# Reading a minibinder interface: substitutions against a PaaI family thioesterase

The target is a PaaI family thioesterase from Actinomycetota.

Target sequence: MAEERAGERAGESVVSAEEINRFLEAEFPGSSSGCEAVGDGWAIAIARTDRMQLRPGGIVSGPTVFAVCDAALYYACFTRVGIEPMTLTSELSIRFLRPARGAELRARADLHQVGRRAIIGSIVAWTDDPSRPVAVAQGTYMRPTV

Starting binder sequence: MFKHEQIINGELYGFYFNDDGSVRLILRDASLEERRRFLESAKRAVENPDALEIIDTFLRMRLIR

The predicted pose of the binder on its target:
Amino acid sequence: MAEERAGERAGESVVSAEEINRFLEAEFPGSSSGCEAVGDGWAIAIARTDRMQLRPGGIVSGPTVFAVCDAALYYACFTRVGIEPMTLTSELSIRFLRPARGAELRARADLHQVGRRAIIGSIVAWTDDPSRPVAVAQGTYMRPTV
Amino acid sequence: MFKHEQIINGELYGFYFNDDGSVRLILRDASLEERRRFLESAKRAVENPDALEIIDTFLRMRLIR
């Protein structure tokens, strides 16, 4: 049963992970990334590495890590503004910290500012151990003009 | 290191693939068509295969349906 938050937790996500995933299935069929979890101003993207072209040593490529980070920020935007497909990347920067090995690649995006047009957030990506990230990133998404 | 920049309608668009392992992409408030044109331009200029893969990834993500 949907649990009551009776206004106590103003700022819960305005969409569920399930709603985001239905949107992704409809608009991006065959996508390797999905939304694992959401909250108020944050989201976790997940991608299975057995659906990827891996580098020698079973390593997820930097471009793939970058794409999953971007996806996480996209989903995090939806938690505050709803599903807006035309809220698009304005700027994204990434630094790679460690080789990415494991069955699943995850990225958590956290929003730090939600303006009328610009949404700013940071991302941390990991595979097996969230205390040992494989990458950190930051970026800005821009909401469409009406 | 690879750097590709353009000024379009007074706005800087940029793609940066640095030797220190960092990557930055600047698309501003560009339309889907402006993004496609910029990324295609960067793709024509790039020689680094990792940078090429990032550019291709964004072309697929933002220009597809």
């Amino acid at each position: 049963m949907a649990e009551e938050r009776a206004g106590e937790r103003a700022g819960e996500s305005v969409v569920s992970a399930e709603e985001i995933n239905r949107f992704l299935e409809a608009e991006f069929p065959g996508s390797s990334s999905g939304c694992e979890a959401v909250g108020d101003g944050w989201a976790i993207a997940i991608a299975r590495t057995d659906r990827m072209q891996l580098r020698p040593g079973g390593i997820v490529s930097g471009p793939t890590v970058f794409a999953v980070c971007d996806a996480a920020l996209y989903y995090a935007c939806f938690t505050r503004v709803g599903i807006e497909p035309m809220t698009l990347t304005s700027e994204l920067s990434i630094r790679f910290l460690r080789p990415a090995r494991g069955a699943e690649l995850r990225a958590r995006a956290d929003l730090h500012q939600v303006g009328r047009r610009a949404i700013i957030g940071s991302i941390v990506a990991w595979t097996d151990d969230p205390s040992r990230p494989v990458a950190v990133a930051q970026g800005t998404y821009m909401r469409p003009t009406v | 290191m690879f750097k590709h920049e353009q000024i379009i309608n007074g706005e800087l668009y940029g793609f940066y693939f640095n030797d220190d392992g960092s990557v930055r992409l600047i698309l501003r408030d560009a339309s889907l068509e402006e993004r496609r044109r910029f990324l295609e331009s960067a793709k024509r200029a790039v020689e680094n295969p990792d940078a090429l893969e990032i550019i291709d990834t964004f072309l697929r993500m933002r220009l597809i349906r």

All structures and outcomes here are computed by a predictive model, and none has been tested experimentally.

## Trial 1: What does G21->D/R28->T/R65->V do to the starting binder?

Binder R28, in a loop, hydrogen-bonds through its backbone to target S90. Binder G21 only grazes target F96, and R65 brushes target E27 and F28.

Prediction: The combination is computed to be unfavorable, so the starting design remains the baseline. T28 keeps the backbone bonds, D21 still grazes F96, and V65 sits clear of the target. Binder I54 and F58 lose contact with target F66 and D70, respectively, but new contacts form nearby, leaving the cause unclear.

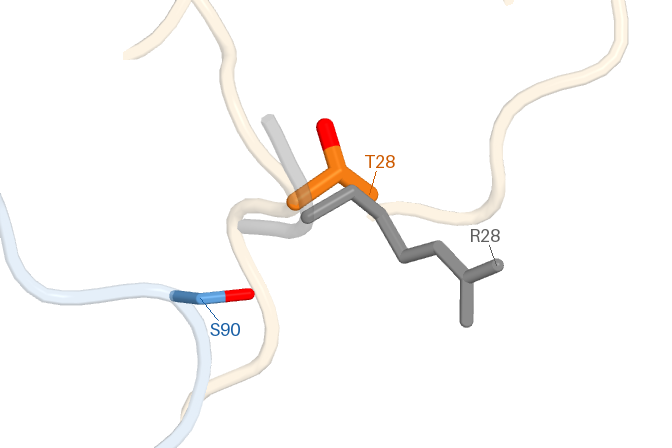
R28->T beside target S90, with the old side chain in gray, the new one in orange and target residues in blue. Throughout, dashed lines are the polar contacts of just the one model drawn; the discussion ignores those that don't recur across predictions.

## Trial 2: How does the third strand respond to G21->Q/V23->R/L25->N?

Binder V23 and L25 pair backbone to backbone with target I94 and L92. V23 also rests against target F66 and I94, while G21 skims F96.

Prediction: These changes are predicted to weaken binding severely. The model cannot place the binder reliably. Charged and polar side chains probably suit this greasy face of the strand poorly.

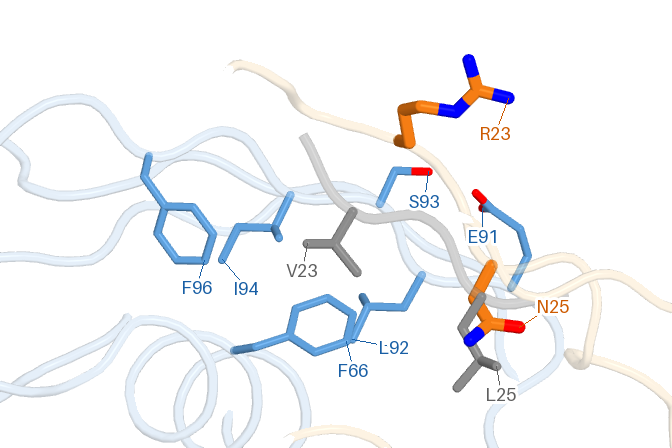
V23->R/L25->N laid onto the earlier design's pose, near target F66, L92 and I94.

## Trial 3: Where does S22->W/D29->S/R65->I lead?

Strand residue S22 lies against target R95. In the loop after the strand, D29 forms a salt bridge with target R117 and touches M142. R65 brushes target E27 and F28.

Prediction: The result is computed to be unfavorable. W22 keeps the R95 contact and hydrogen-bonds to target S93, but S29 and I65 make no lasting contact. Binder R28 also loses its bonds to target S90, suggesting that the acid at 29 may help anchor the loop.

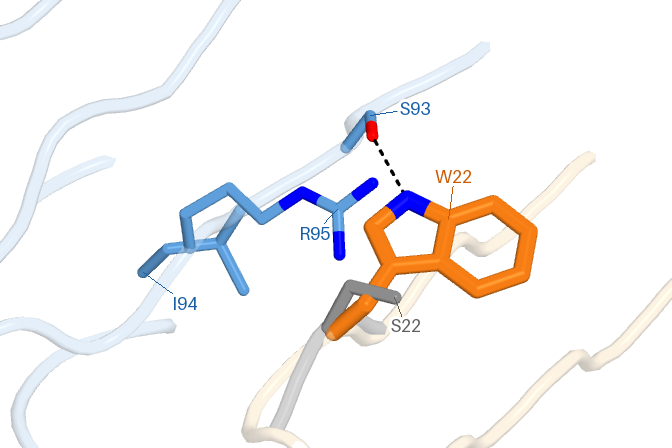
S22->W with target S93, I94 and R95.

## Trial 4: What follows from R24->N/L32->F/E53->M?

Strand residue R24 forms a salt bridge with target E91 and touches S93. L32, in the first helix, meets target M86 and L88. E53, in the second, bridges to target R55, hydrogen-bonds to S61 and touches P63.

Prediction: This trio is predicted to be highly damaging. N24 hydrogen-bonds to S93, F32 retains both of leucine's partners, and M53 keeps only P63. Losing both salt bridges is the likeliest cause.

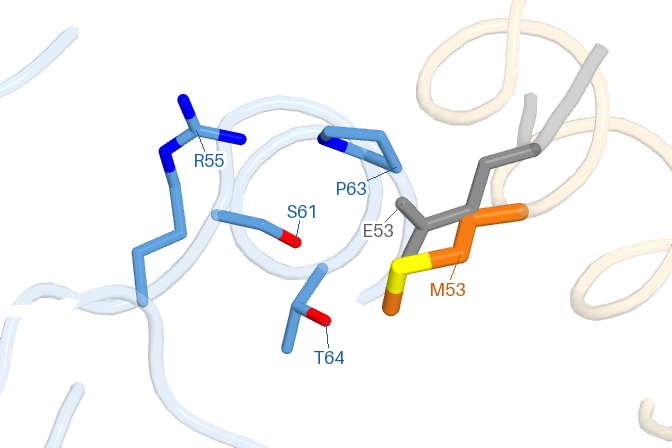
E53->M among target R55, S61, P63 and T64.

## Trial 5: How does S22->L/R24->Q/F58->L compare?

Binder S22 touches target R95, and R24 engages E91 and S93. From the second helix, F58 reaches target F66 and D70.

Prediction: Binding is predicted to weaken. L22 still meets R95, while L58 reaches only F66. Q24 hydrogen-bonds to S93, but a neutral amide probably cannot replace arginine's attraction to the acidic E91.

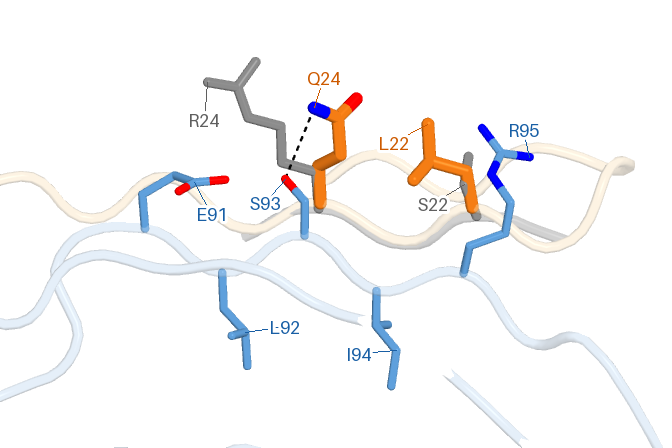
R24->Q/S22->L along target E91, S93 and R95.

## Trial 6: What happens with R24->I/L27->F/R65->L?

Binder R24 pairs with target E91 and touches S93. Just past the strand, L27 makes a backbone bond to target S90, while terminal R65 skims E27 and F28.

Prediction: The set is computed to be strongly unfavorable. F27 keeps its backbone bond and L65 settles against target F28, but I24 retains only S93. Binder D29, I54 and F58 also shed contacts. The missing E91 salt bridge is again a suspect.

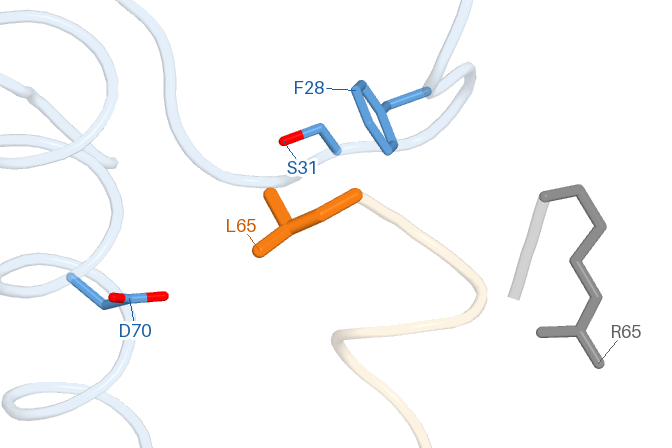
R65->L near target F28, S31 and D70, with the old binder laid onto the new pose.

## Trial 7: What is the effect of V23->Y/D50->Y/R62->V?

Binder V23 touches target F66 and I94, and D50 in the second helix bridges to R55. R62, in the tail, forms a salt bridge with target D70 and hydrogen-bonds to T89 and Y141.

Prediction: A large loss of binding strength is predicted. Y23 adds target F96 to its partners, but Y50 merely leans on R55 and V62 falls out of contact. The extra aromatic surface apparently cannot repay the lost salt bridges and hydrogen bonds.

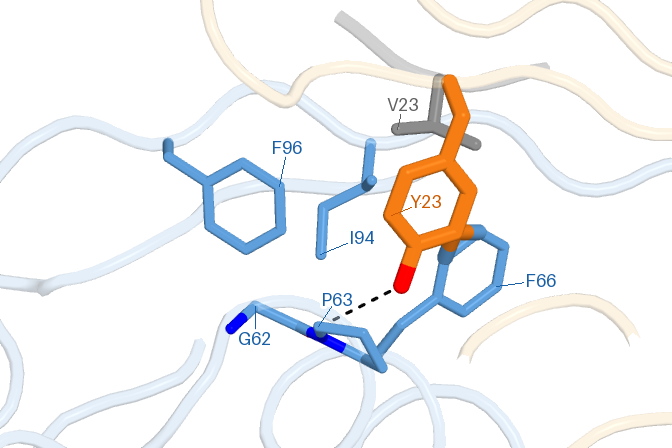
V23->Y with target F66, I94 and F96.

## Trial 8: What comes of V23->H/L25->Q/R35->Q?

Binder V23 and L25 pair with target I94 and L92. R35, in the first helix, lies along target L88 and hydrogen-bonds to the T89 backbone.

Prediction: These substitutions are predicted to be very damaging, and no dependable bound arrangement emerges. As in trial 2, polar residues at 23 and 25 are a plausible cause, although shortening R35 may contribute.

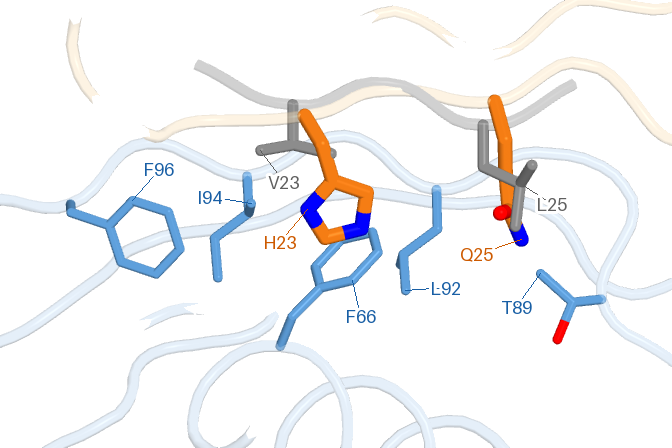
V23->H/L25->Q overlaid on the earlier design's pose, near target F66, L92 and I94.

## Trial 9: How does the binder take R24->A/L25->F/L27->Y?

Binder R24 supplies the salt bridge to target E91. L25 and L27 make backbone bonds to target L92 and S90.

Prediction: The variant is computed to be sharply unfavorable. Its position on the target is too uncertain to read contacts from. Alanine cannot form the salt bridge, and the aromatic rings may crowd the strand pairing.

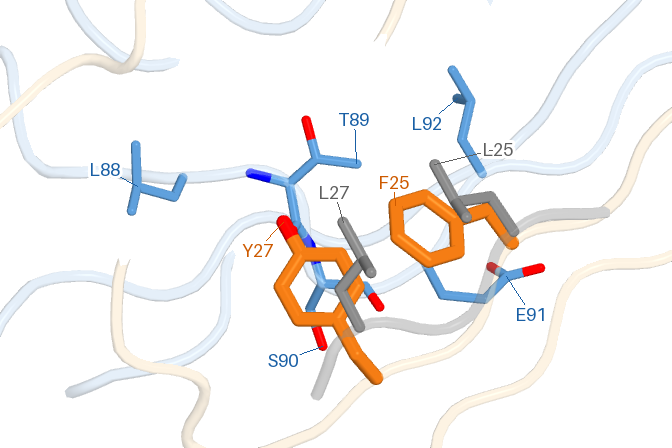
L27->Y/L25->F placed on the earlier design's pose, beside target residues L88 to L92.

## Trial 10: What does Y13->V/R28->G/D56->E change?

Y13, in the second strand, and D56, in the second helix, have no regular partner on the target. R28 bonds to target S90 through its backbone.

Prediction: The combination is predicted to strengthen binding, and it becomes the baseline. G28 keeps a backbone bond to S90, while V13 and E56 stay out of contact. Binder T57, M61 and R62 gain contacts with target P63, D70 and F28, respectively, as D29, I54 and F58 lose some. Trial 1 shows similar shifts, so the contacts do not explain the gain.

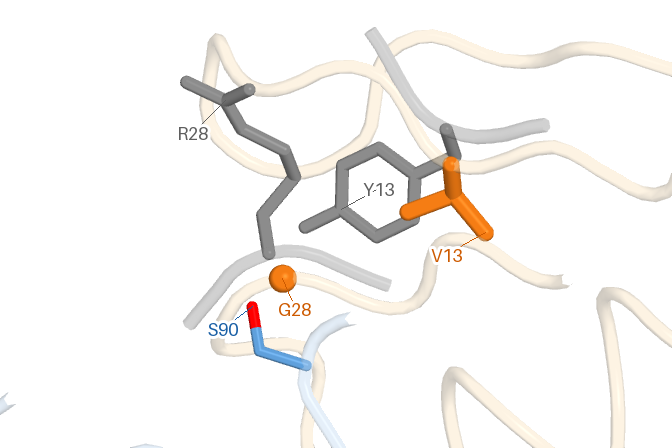
R28->G/Y13->V, with target S90 drawn.

## Trial 11: How does the baseline fare with I26->Y/T57->I/F58->T?

Strand residue I26 only skims target S90 and E91. In the second helix, T57 touches target P63 and F58 touches F66.

Prediction: This set is computed to be unfavorable. I57 extends to target A67, but T58 nearly loses F66. Y26 lies against E91, which binder R24 no longer rests on as closely. The tyrosine may be getting in the arginine's way.

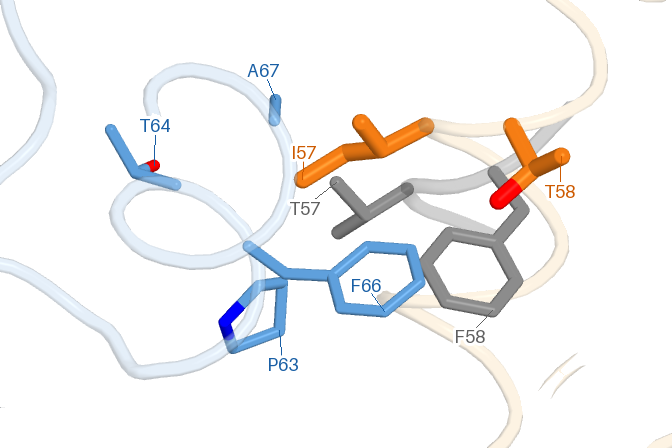
T57->I/F58->T facing target P63, T64, F66 and A67.

## Trial 12: What results from S22->D/L25->M/R65->Q?

Binder S22 touches target R95, and L25 pairs with the L92 backbone. In this baseline, R65 rests against target F28.

Prediction: Weaker binding is predicted. M25 preserves the backbone bond, while Q65 leaves F28. D22 touches R95 without forming a salt bridge, and binder D20 loses its own bridge to that arginine. The neighboring acids may interfere with each other.

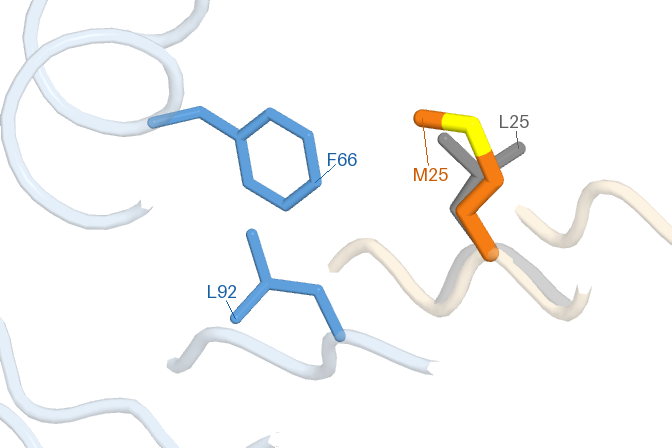
L25->M next to target F66 and L92.

## Trial 13: Where does Q6->K/I54->D/T57->F take the design?

Q6, in the first strand, has no lasting target contact. I54 and T57, about a turn apart in the second helix, both touch target P63.

Prediction: The trio is predicted to be advantageous and becomes the baseline. K6 stays out of contact, D54 keeps P63, and F57 spreads over target P63, T64 and A67. Binder L25 and M61 now reach target F66, and R24 hydrogen-bonds to S93, although V23 loses its side-chain contact with I94. The ring's wider coverage of the target helix is a likely contributor, but it is not tested alone.

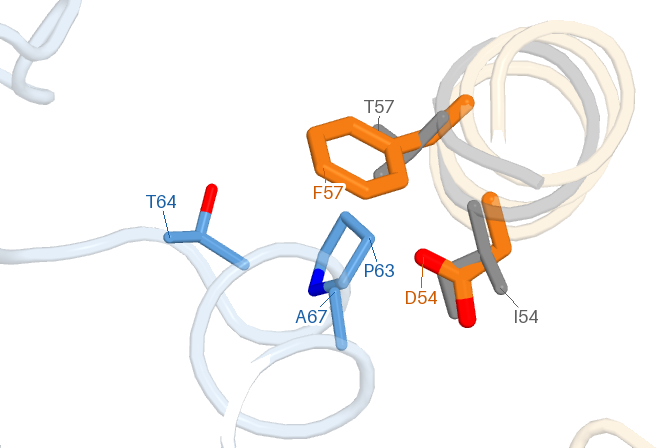
T57->F/I54->D against target P63, T64 and A67.

## Trial 14: What does L27->V/D29->P/F57->L bring?

Binder L27 bonds to the backbone of target S90, D29 bridges to R117, and F57 covers P63, T64 and A67.

Prediction: The changes are computed to be markedly unfavorable. V27 keeps its bond and adds contact with S90, but P29 has no partner and L57 reaches only P63. The lost salt bridge and reduced helix coverage probably both matter.

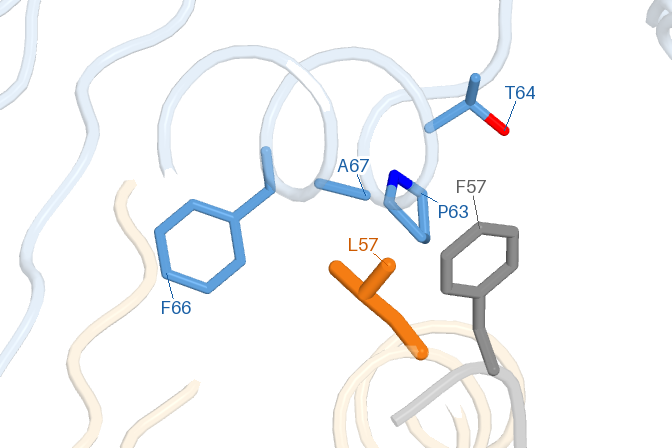
F57->L with target P63, T64, F66 and A67.

## Trial 15: How does D54->F/F58->V/L63->F play out?

In the second helix, D54 touches target P63 and F58 touches F66. In the tail, L63 meets target T89.

Prediction: Binding is predicted to strengthen, making this variant the baseline. F54 contacts target G62, P63, F66 and F96, and F63 contacts D70, L88 and T89. Binder V58 now only grazes F66, and V23 loses it. The ring at 54 seems to take over this hydrophobic patch, perhaps with room made by the smaller valine, though no single substitution can be credited.

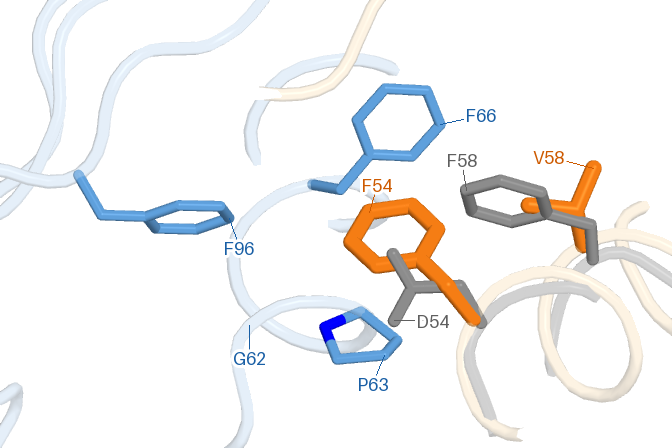
D54->F/F58->V beside target G62, P63, F66 and F96.

## Trial 16: What happens under S22->Q/L27->M/R62->Y?

Binder S22 touches target R95, and L27 bonds to the S90 backbone. R62 lies among target F28, Y74 and Y141, bridging to D70 and hydrogen-bonding to Y141.

Prediction: This combination is predicted to be severely damaging. Q22 gains a hydrogen bond to R95 and M27 keeps its backbone bond. Y62 touches only target T89, however, and binder F63 loses D70 and L88. A site with an acid among aromatic rings probably needs arginine's flat, positively charged tip, consistent with trial 7.

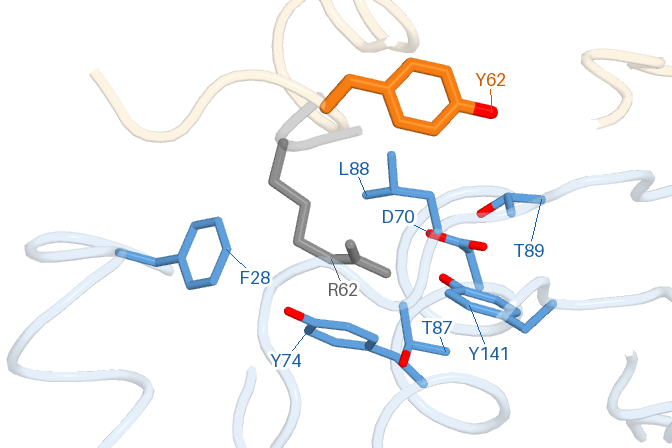
R62->Y with target F28, D70, Y74, T89 and Y141.

## Trial 17: What is the outcome of G28->T/R35->M/M61->Y?

Binder G28 bonds to target S90, and R35 holds L88 and the T89 backbone. M61, just past the second helix, spans target F66, A67 and D70.

Prediction: The variant is computed to be unfavorable. T28 keeps a backbone bond, and Y61 touches A67 and hydrogen-bonds to D70 but loses F66. M35 detaches, binder L32 leaves target M86 and L88, and D29 loses R117. R35 may therefore help hold the first helix against the target.

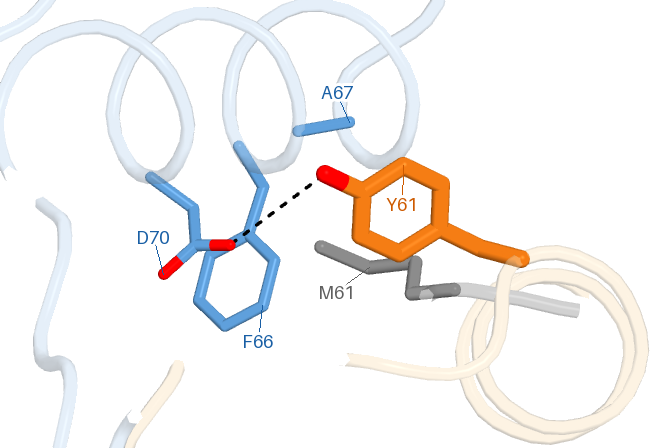
M61->Y near target F66, A67 and D70.

## Trial 18: How does L25->M/E53->S/V58->Y measure up?

Binder L25 touches target F66 and pairs with L92. E53 forms a salt bridge with target R55, and V58 grazes F66.

Prediction: The substitutions are predicted to weaken binding. M25 keeps both contacts, but S53 loses the bridge and only skims target P63. Y58 meets F66 and hydrogen-bonds to D70, while binder M61 loses both and R62 loses target Y74. The tyrosine may displace useful neighbors, adding to the cost of the missing charge.

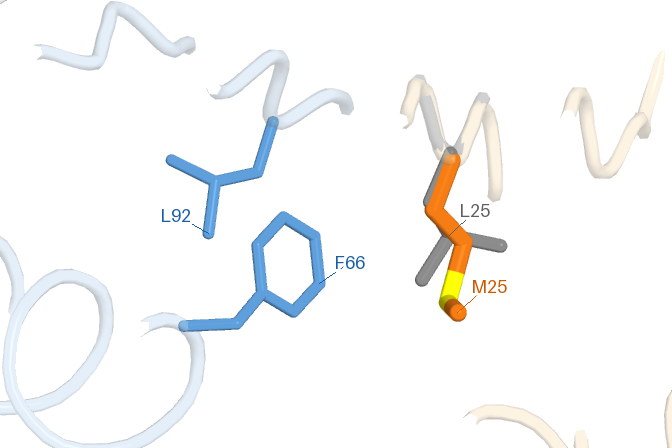
L25->M alongside target F66 and L92.

## Trial 19: What does E53->L/F54->N/F63->I yield?

Binder E53 bridges to target R55. F54 covers target G62, P63, F66 and F96, while F63 meets D70, L88 and T89.

Prediction: The set is computed to be deeply unfavorable. L53 and N54 touch only P63, and I63 only T89. Binder V23 and V58 regain some packing, and M61 loses target F66. Removing both rings along with the salt bridge probably accounts for the drop.

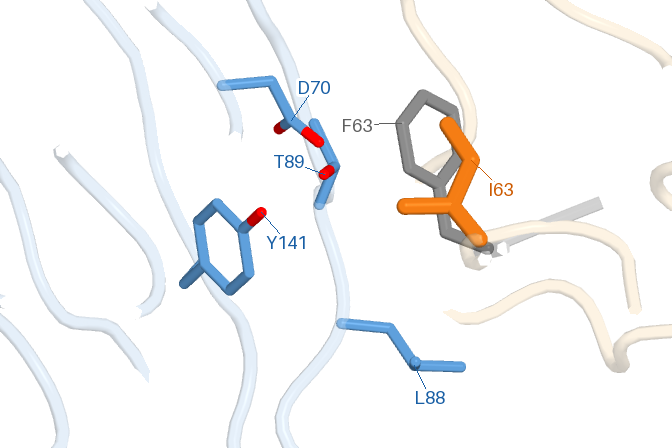
F63->I among target D70, L88, T89 and Y141.

## The best design

The baseline from trial 15 is the best overall. It carries Q6->K/Y13->V/R28->G/I54->F/D56->E/T57->F/F58->V/L63->F relative to the start. It is predicted to bind much more strongly than the starting design, and its interface is modelled with confidence.

Final binder sequence: MFKHEKIINGELVGFYFNDDGSVRLILGDASLEERRRFLESAKRAVENPDALEFIEFVLRMRFIR

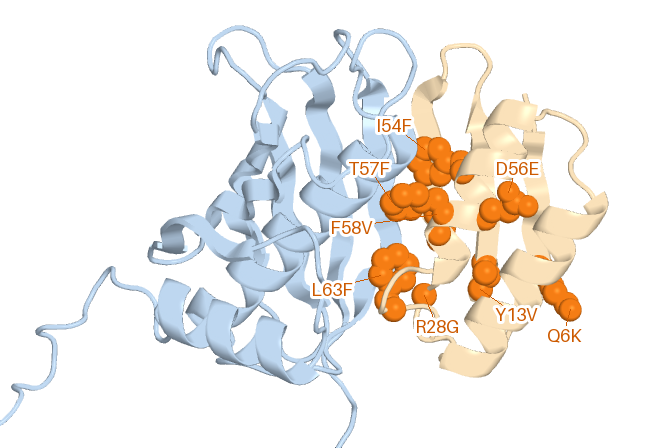
The final complex, with the target in pale blue, the binder in pale orange and side chains that differ from the start as orange spheres.

## What this target wants from a binder

The predictions favor a binder strand and loop that pair with the target's backbone, from binder V23, L25, L27 and G28 to target I94, L92 and S90. Valine at 23 and leucine at 25 and 27 are the safest choices, since every variant replacing one fares worse. Substitutions always come in groups, so these preferences are inferences.

Over the target helix, the predictions favor phenylalanine at binder 54 and 57, with a small hydrophobic residue at 58 and methionine at 61. Another phenylalanine at 63 reaches target D70, L88 and T89. In the first helix, binder L32 and R35 hold on to the target around L88.

Matched charges complete the predicted interface: binder D20 with target R95, R24 with E91, D29 with R117, E53 with R55, and R62 with D70 and its aromatic neighbors.

The predictions argue against neutralizing those charges, putting polar residues at 23 and 25, or shrinking the rings at 54, 57 and 63. They also discourage added bulk that gains a contact at the expense of a neighbor's.